# Design review: a nanobody against a metal-sulfur cluster assembly factor

A lone arginine stands among the glutamates at this site on the metal-sulfur cluster assembly factor of a Dehalococcoidia bacterium. Nearby, helix and loop residues form a small nonpolar patch within an acidic surface. The binder is a 125-residue nanobody, and numbering runs sequentially along each chain. All structures and outcomes here are computed rather than measured, and real binding may differ.

Target sequence: MEEITKEELVEVIRAQLQDVYDPEFGFNIIELGLVYDIQVNDGVAEITMTFTTPFCPYGPALIEQTRLKVLEIPEITDVKVNITFDPPWDPRVHASEDVKLLLGMTGITSLLAGGGEDLD

Starting binder sequence: QVQLVETGGGLVQTGGSLRLSCKASGRDIILIFMGWFRQAPGKERDFVAKIGILTSKITYADSVKGRFTISRDNASNMVYLLMNNLKPEDTAVYYCAALAKDRNPGPRRLYSDYWGQGTQVTVSS

This is the structural model for those sequences.
């Protein structure tokens, strides 16, 4: 079996994270654009991600779900999750085209853009 | 399991163009990468191009940069290799390859490499 490259392992990690769902929006963290960076060195994955709001009540559970899903990968021995709000999450920039369409059809993007809830 | 079927190979003159196609099929699979390798007679298999399925990130071997274009069709799991300005040194068997994850994997088979049977490309002078 050929050895997986670092670049391929990053994409395996990304594929695993499609199984981690944001409980407020119901989309996975990849299609929402919540994962900003994935690095792997010597079997240690470092995931840089954000939340849909700075005071997300599901934050600790989401971090743990992310860790556990990435640890399912045989080449991964440890996972570190870094939470950042820089840049602030903006679904109009960060989310997949399919999620942008669905959010626009539900009016959620309108609330965020035109007088929606402050992210703090 | 993923099955990969290549089409589009053939004989072409120097400076010509060909478009290779690869269709990936299989149940309960998630594609991670698709791409192309080639093997000339008496040589080892060489990387040509790959595309990340989730990111659309494209990587080319230096020897084909600017002449070959990889692309994909999300709806049909098709990957294409448009080969322009072909040279005799591009003569090889071209293999489609994929890295894929089984949606319901066993612990030791989370992801695997898959290979097509190859399609011959011959560039004559």
């Amino acid at each position: 079996m050929e050895e997986i490259t670092k670049e391929e392992l990053v994409e395996v990690i990304r594929a695993q994270l499609q199984d981690v769902y944001d409980p407020e929006f119901g989309f996975n963290i990849i299609e929402l654009g919540l994962v900003y960076d994935i690095q792997v060195n010597d079997g240690v994955a470092e995931i840089t991600m954000t939340f849909t709001t700075p005071f997300c009540p599901y934050g600790p559970a989401l971090i743990e779900q992310t860790r556990l899903k990435v640890l399912e990968i045989p080449e991964i021995t440890d996972v570190k999750v870094n939470i950042t709000f820089d840049p602030p999450w903006d679904p109009r920039v960060h989310a997949s085209e399919d999620v942008k369409l669905l959010l626009g059809m539900t009016g959620i993007t309108s609330l965020l853009a035109g007088g929606g809830e402050d992210l703090d | 399991q993923v099955q990969l079927v290549e089409t589009g190979g053939g004989l072409v003159q120097t400076g010509g163009s060909l478009r290779l196609s690869c269709k990936a099929s299989g149940r309960d699979i998630i594609l991670i990468f698709m791409g192309w390798f080639r093997q000339a007679p008496g040589k080892e298999r060489d990387f040509v191009a790959k595309i990340g399925i989730l990111t659309s990130k494209i990587t080319y071997a230096d020897s084909v940069k600017g002449r070959f274009t990889i692309s994909r069709d999300n709806a049909s799991n098709m990957v294409y290799l448009l080969m322009n300005n072909l040279k005799p040194e591009d003569t090889a068997v071209y293999y489609c390859a994929a890295l894929a994850k089984d949606r319901n994997p066993g612990p030791r088979r989370l992801y695997s490499d898959y290979w097509g049977q190859g399609t011959q490309v011959t560039v004559s002078s």

## Isoleucine 32 to valine, leucine 110 to lysine

If Val32 and Lys110 are introduced into the binder, predicted binding goes down. In the starting design, Ile32 in CDR1 rests on the target's Glu11, Val12 and Ala15, while Leu110 in CDR3 meets its Gln16 and Ile73. The candidate cannot be placed reliably. Either trimming the first side chain or charging the second could spoil nonpolar packing.

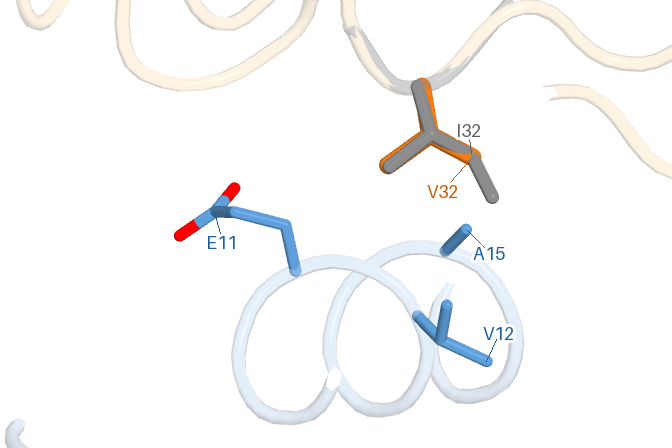
Isoleucine 32 to valine, overlaid on the earlier pose, with the old side chain gray, the new one orange and target Glu11, Val12 and Ala15 blue. Dashes in these pictures mark polar contacts in a single prediction; the discussion ignores those that don't recur across predictions.

## Tyrosine 111 to glycine

Upon changing tyrosine 111 to glycine, the complex is predicted to form less readily. This CDR3 tyrosine covers the target's Ile4 and Val12 and hydrogen bonds to its Glu75. Glycine has no side chain for either job and may also loosen the loop, which plausibly explains why no dependable pose emerges.

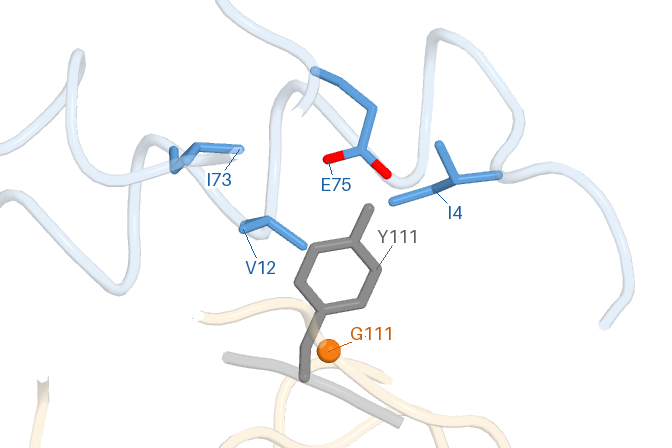
Tyrosine 111 to glycine, overlaid on the earlier pose, with target Ile4, Val12, Ile73 and Glu75.

## Isoleucine 32 to leucine, phenylalanine 33 to tyrosine

The thing to know about Leu32 with Tyr33 is that the pair weakens the modelled interaction. The original residues lie along the target helix, with Phe33 against its Glu8 and Glu11, whereas the candidate's placement is uncertain. Both substitutions are conservative, suggesting that CDR1 has little room for a moved branch, an added hydroxyl or the combination.

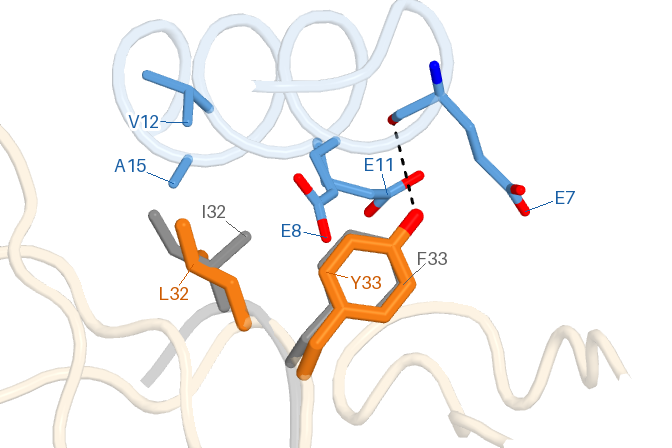
Phenylalanine 33 to tyrosine and isoleucine 32 to leucine, with target Glu7, Glu8, Glu11, Val12 and Ala15.

## Leucine 110 to proline

In the prediction, leucine 110 to proline appears to boost binding. Proline keeps the contacts with target Gln16 and Ile73 and adds Glu72. The binder's Arg109 now reaches target Pro74 and forms a salt bridge with Glu75, and its Lys101 settles against target Ala15, although CDR2 gives up some helix contacts. Proline restricts the backbone and may hold CDR3 in a shape that suits this surface. This candidate becomes the running best.

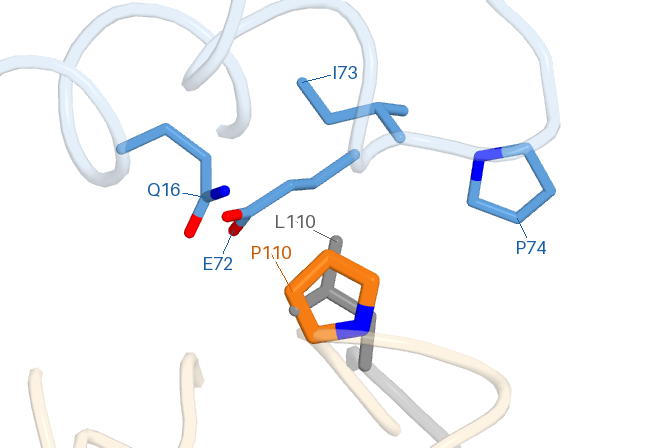
Leucine 110 to proline, with target Gln16, Glu72, Ile73 and Pro74.

## Leucine 54 to valine, tyrosine 111 to serine

In the Val54 and Ser111 variant, the binder's predicted hold is much weaker. Leu54 in CDR2 normally leans on target Arg14, and Tyr111 spans target Ile4, Val12 and Glu75. With both shortened, no convincing arrangement is found. Losing the ring is a likely cause, given the glycine result, but valine may contribute.

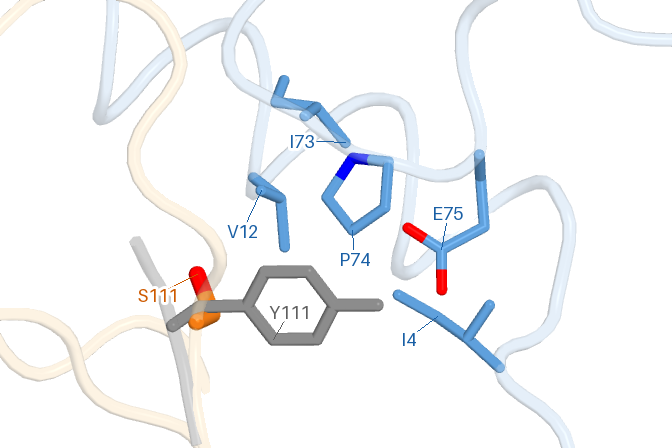
Tyrosine 111 to serine, overlaid on the earlier pose, with target Ile4, Val12 and Glu75.

## Proline 110 to leucine, aspartate 113 to tyrosine

With Leu110 and Tyr113 in place, binding is expected to fall sharply relative to the running best. Position 113 in CDR3 trades contact with target Met1 for packing and a hydrogen bond at Glu8. Leucine loses target Glu72, and the binder also releases some packing at target Ala15 and Pro74 as CDR2 regains its old contacts. This largely undoes the proline arrangement, which probably accounts for much of the loss.

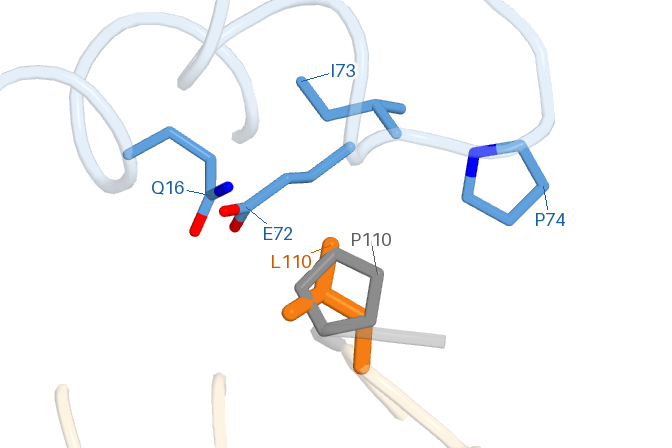
Proline 110 to leucine, with target Gln16, Glu72, Ile73 and Pro74.

## Arginine 108 to glycine, aspartate 113 to tyrosine

If Gly108 and Tyr113 are introduced, predicted binding stays flat. Neither residue at 108 touches the target consistently, while Tyr113 leaves target Met1 to lie against Glu2 and hydrogen bond to Glu8. These contacts may be worth little here, or a more flexible CDR3 may offset them. The pair is not kept.

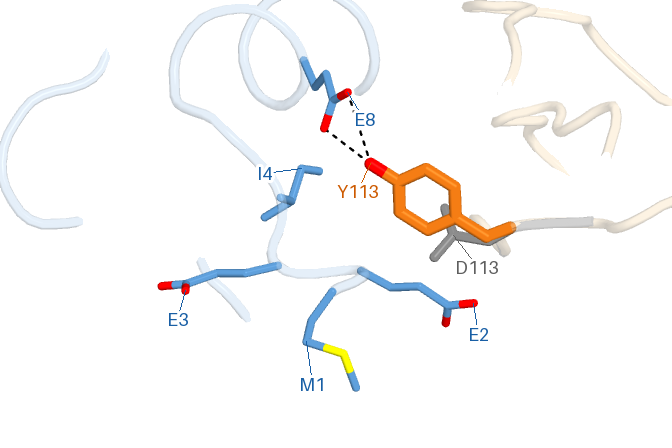
Aspartate 113 to tyrosine, with target Met1, Glu2 and Glu8.

## Phenylalanine 33 to histidine

Upon changing phenylalanine 33 to histidine, the modelled complex forms far less readily. In the running best, the phenyl ring lies across target Glu7, Glu8 and Glu11, and with histidine the binder has no trustworthy placement. Glutamates have nonpolar stems beneath their charged tips, and these may suit phenylalanine better than a smaller, polar ring.

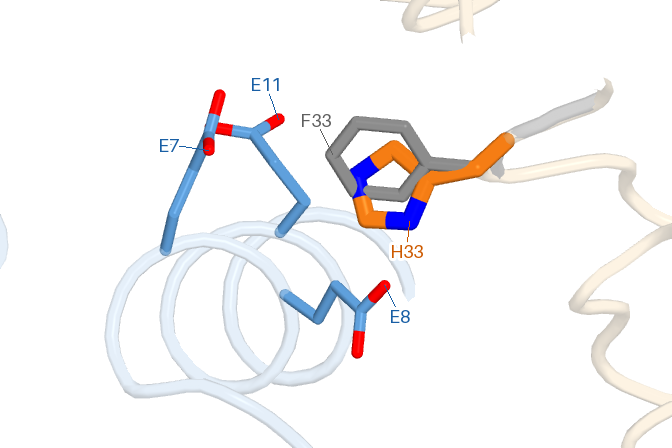
Phenylalanine 33 to histidine, overlaid on the earlier pose, with target Glu7, Glu8 and Glu11.

## Glycine 52 to phenylalanine, arginine 108 to valine

The thing to know about Phe52 with Val108 is that the pair strengthens the predicted interaction. Where glycine makes no lasting contact, the new CDR2 ring covers target Glu7, Glu8 and Glu11, leaving binder Phe33 with only Glu8. Val108 just grazes target Pro74. The gain comes even though binder Lys50 loses its salt bridge to target Glu7 and binder Lys101 nears the like-charged target Lys69. Space filled by the ring is the likelier explanation, though it is not tested alone. Both substitutions carry forward.

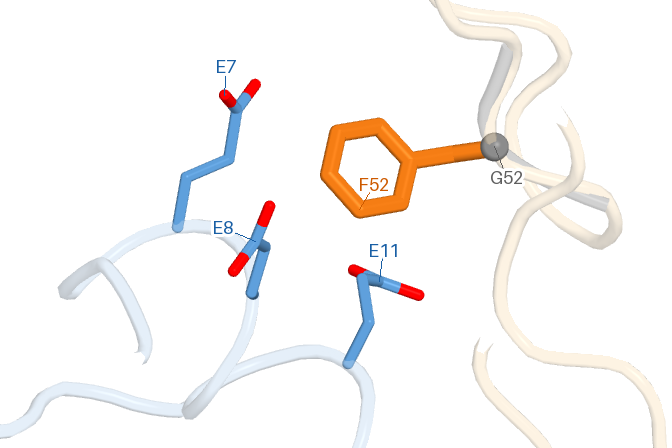
Glycine 52 to phenylalanine, with target Glu7, Glu8 and Glu11.

## Isoleucine 30 to phenylalanine, phenylalanine 52 to aspartate

As modelled, Phe30 with Asp52 appears to compromise binding severely. The binder adopts a different pose: position 30 moves from target Gln18 to Phe25, and Asp52 pairs with target Arg92. An acid facing the original glutamate cluster would probably be repelled, so the new salt bridge may simply reflect displacement.

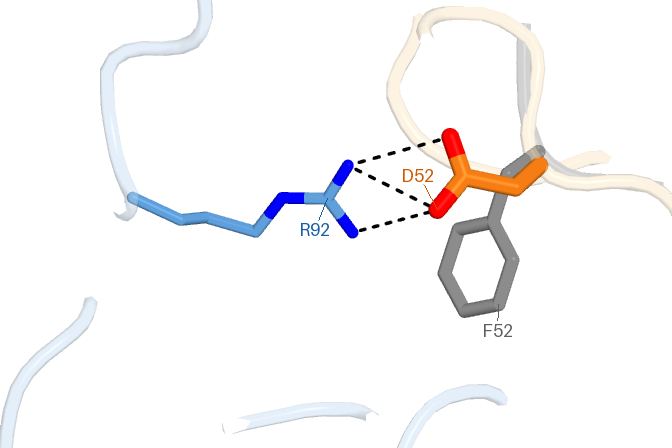
Phenylalanine 52 to aspartate, with the old binder overlaid on the new pose beside target Arg92.

## Arginine 103 to tyrosine, aspartate 113 to tyrosine

In the Tyr103 and Tyr113 variant, the binder's computed hold is stronger. Position 103 stays peripheral, with tyrosine only brushing target Asp19. Tyr113 exchanges target Met1 for packing against Glu2 and Glu8, plus a hydrogen bond to Glu8. In CDR2, Lys50, Leu54 and Thr55 recover target Glu7, Gln18 and Arg14 respectively, and binder Lys101 is no longer close to target Lys69.

Replacing an acid with a hydrogen bond donor makes sense beside glutamates. However, Tyr113 brings no net gain in its earlier pairings, so the benefit may depend on its partner or background. Both tyrosines join the running best.

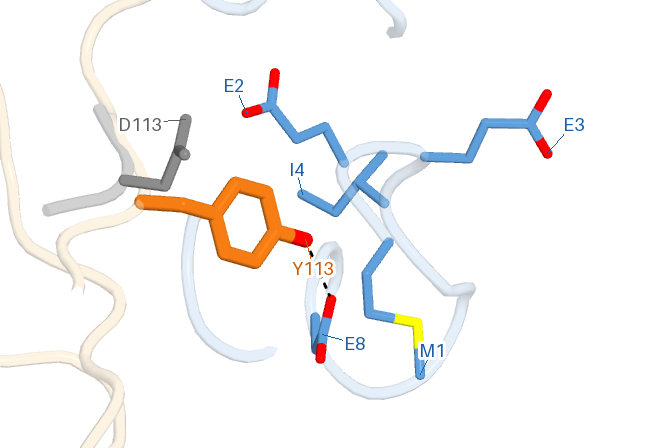
Aspartate 113 to tyrosine, with target Met1, Glu2 and Glu8.

## Threonine 55 to serine

With threonine 55 changed to serine, binding is expected to stay level with the running best. Packing against target Arg14 gives way to a hydrogen bond with Glu11, and binder Leu54 picks up target Ala15. The trade seems even, and threonine stays.

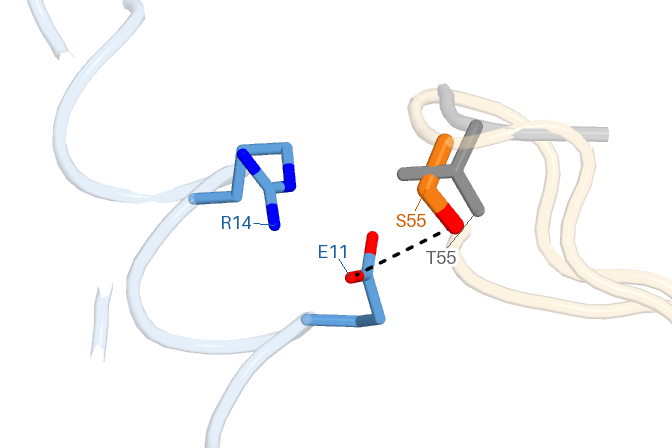
Threonine 55 to serine, with target Glu11 and Arg14.

## Lysine 50 to glutamate, phenylalanine 52 to glutamine

If Glu50 and Gln52 are introduced, predicted binding drops steeply. Lys50 forms salt bridges with target Glu7 and Glu8, which the Phe52 ring also covers. The candidate reverses that charge, removes the ring and yields no reliable pose. Repulsion and lost packing are both plausible causes.

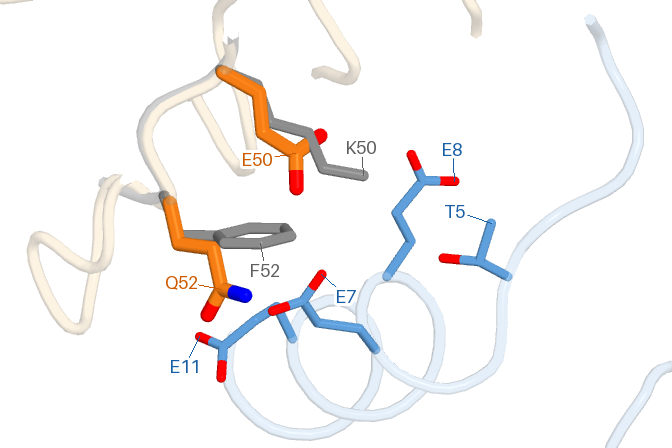
Phenylalanine 52 to glutamine and lysine 50 to glutamate, overlaid on the earlier pose, with target Glu7, Glu8 and Glu11.

## Isoleucine 30 to leucine, arginine 109 to glycine

Upon introducing Leu30 and Gly109, the complex is predicted to form much less readily. Glycine forfeits the packing at target Pro74 and the salt bridge with Glu75. Leu30 reaches target Ala15, but the binder's Ile32 and Lys101 lose their contacts there. Removing the arginine may unseat CDR3, although the two substitutions are not separated.

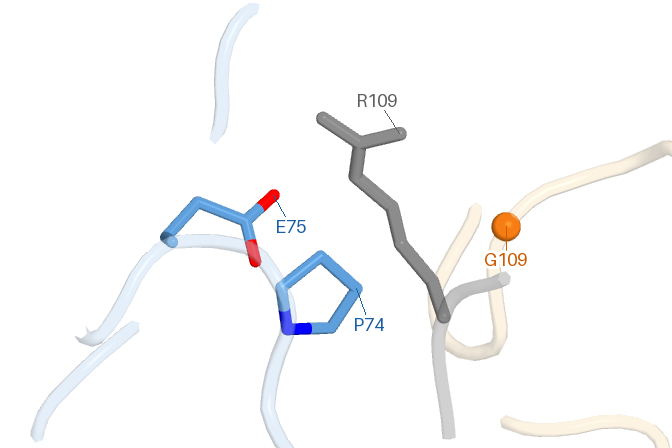
Arginine 109 to glycine, with target Pro74 and Glu75.

## Threonine 59 to lysine, tyrosine 103 to histidine

The thing to know about Lys59 with His103 is that the pair leaves predicted binding about where it is. Lysine turns a marginal CDR2 contact with target Glu7 into packing and a salt bridge, while histidine loses the faint touch on target Asp19. The binder's Lys50 and Lys57 already pair with that glutamate, so another lysine may be redundant. Neither substitution is retained.

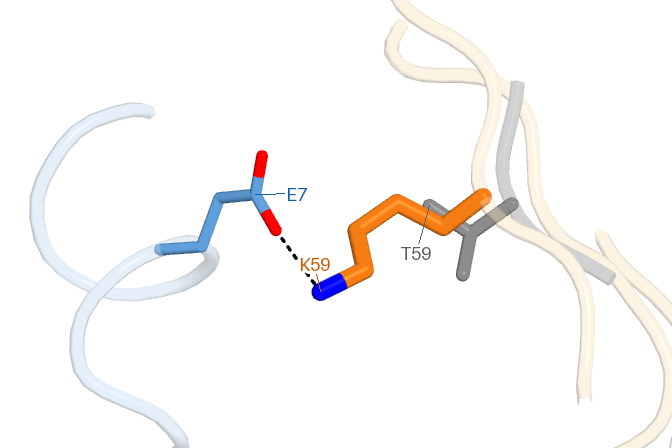
Threonine 59 to lysine, with target Glu7.

## Isoleucine 30 to glycine

In the prediction, isoleucine 30 to glycine appears to be neutral. Isoleucine only skims target Gln18, and glycine makes no persistent contact. This side chain looks dispensable, which points toward positions 52 and 109 in the earlier paired losses, without proving Phe30 or Leu30 harmless. The running best is unchanged.

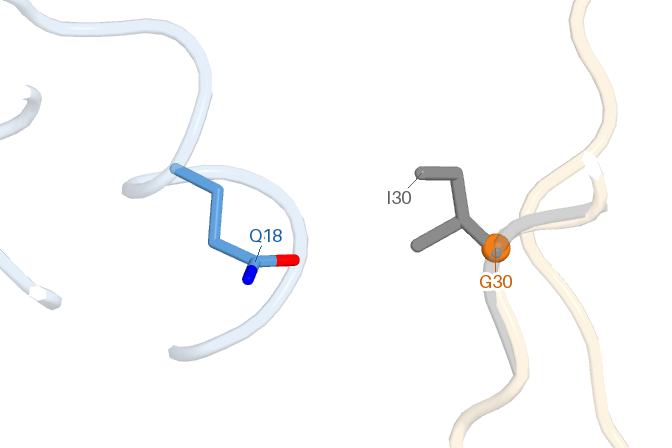
Isoleucine 30 to glycine, with target Gln18.

## Phenylalanine 33 to valine

In the Val33 variant, the binder's modelled hold is weaker. Valine scarcely reaches target Glu8, and CDR2 loses contacts with target Glu7, Arg14 and Gln18. A new hydrogen bond from binder Tyr103 to target Asp19 does not make up the difference. Phenylalanine, which stays, may support the neighboring loop as well as touch the target.

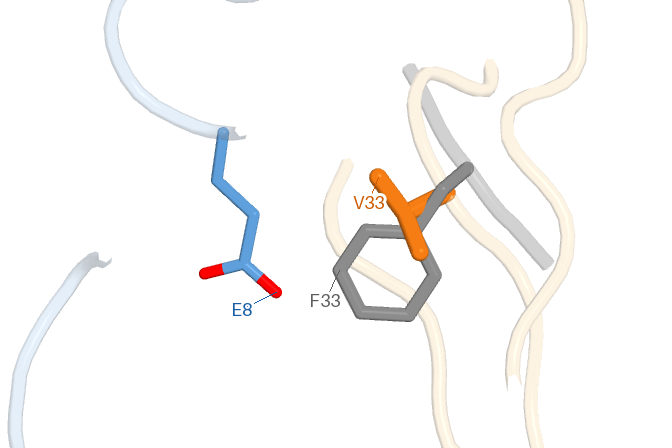
Phenylalanine 33 to valine, with target Glu8.

## Isoleucine 53 to valine, threonine 55 to serine

With Val53 and Ser55 in place, binding is expected to match the running best. Position 53 has no stable target contact in either form, and serine again swaps target Arg14 for a hydrogen bond to Glu11. This resembles the result for serine alone, and neither substitution is adopted.

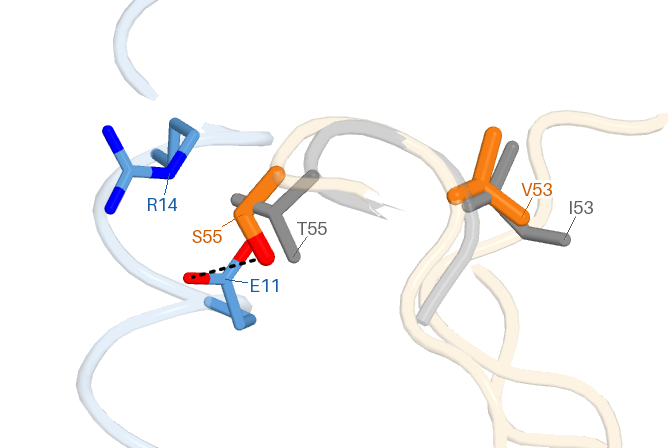
Threonine 55 to serine and isoleucine 53 to valine, with target Glu11 and Arg14.

## The overall best design and what the target favors

The overall best combines leucine 110 to proline, glycine 52 to phenylalanine, arginine 108 to valine, arginine 103 to tyrosine and aspartate 113 to tyrosine. It is predicted to bind far better than the starting design, and its interface is modelled with confidence.

Final binder sequence: QVQLVETGGGLVQTGGSLRLSCKASGRDIILIFMGWFRQAPGKERDFVAKIFILTSKITYADSVKGRFTISRDNASNMVYLLMNNLKPEDTAVYYCAALAKDYNPGPVRPYSYYWGQGTQVTVSS

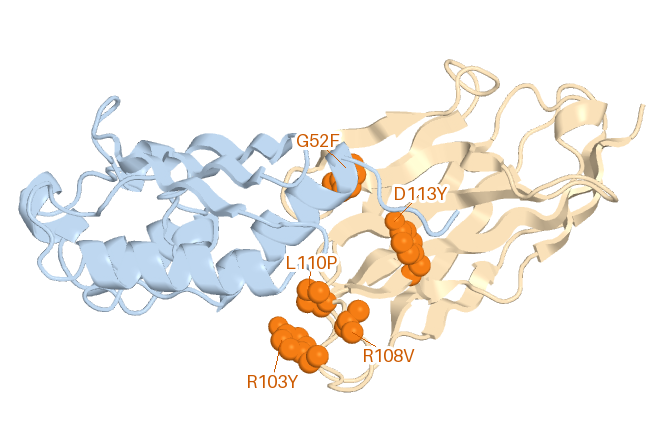
The final complex, with the target pale blue, the binder pale orange and side chains that differ from the start as orange spheres.

At the target's Glu7, Glu8 and Glu11, the predictions favor nonpolar rings alongside positive charges: phenylalanines at binder positions 33 and 52, with lysines at 50 and 57. The binder's Ile32 covers the adjacent target Val12 and Ala15, and its Lys101 links target Ala15, Gln16 and Asp19. Further along CDR3, they favor arginine at 109, proline at 110 and tyrosine at 111, which together engage target Glu72 through Glu75. Proline is the only gain shown by a single substitution, while the support for Phe52 and Tyr113 comes from pairs.

The binder tolerates smaller side chains at 30, 53 and 55 without predicted benefit. The predictions argue against histidine or valine at 33 and against removing the ring at 111. On the less direct evidence of paired substitutions, they also disfavor losing Arg109 or placing an acid at 50 or 52, facing the target's glutamates.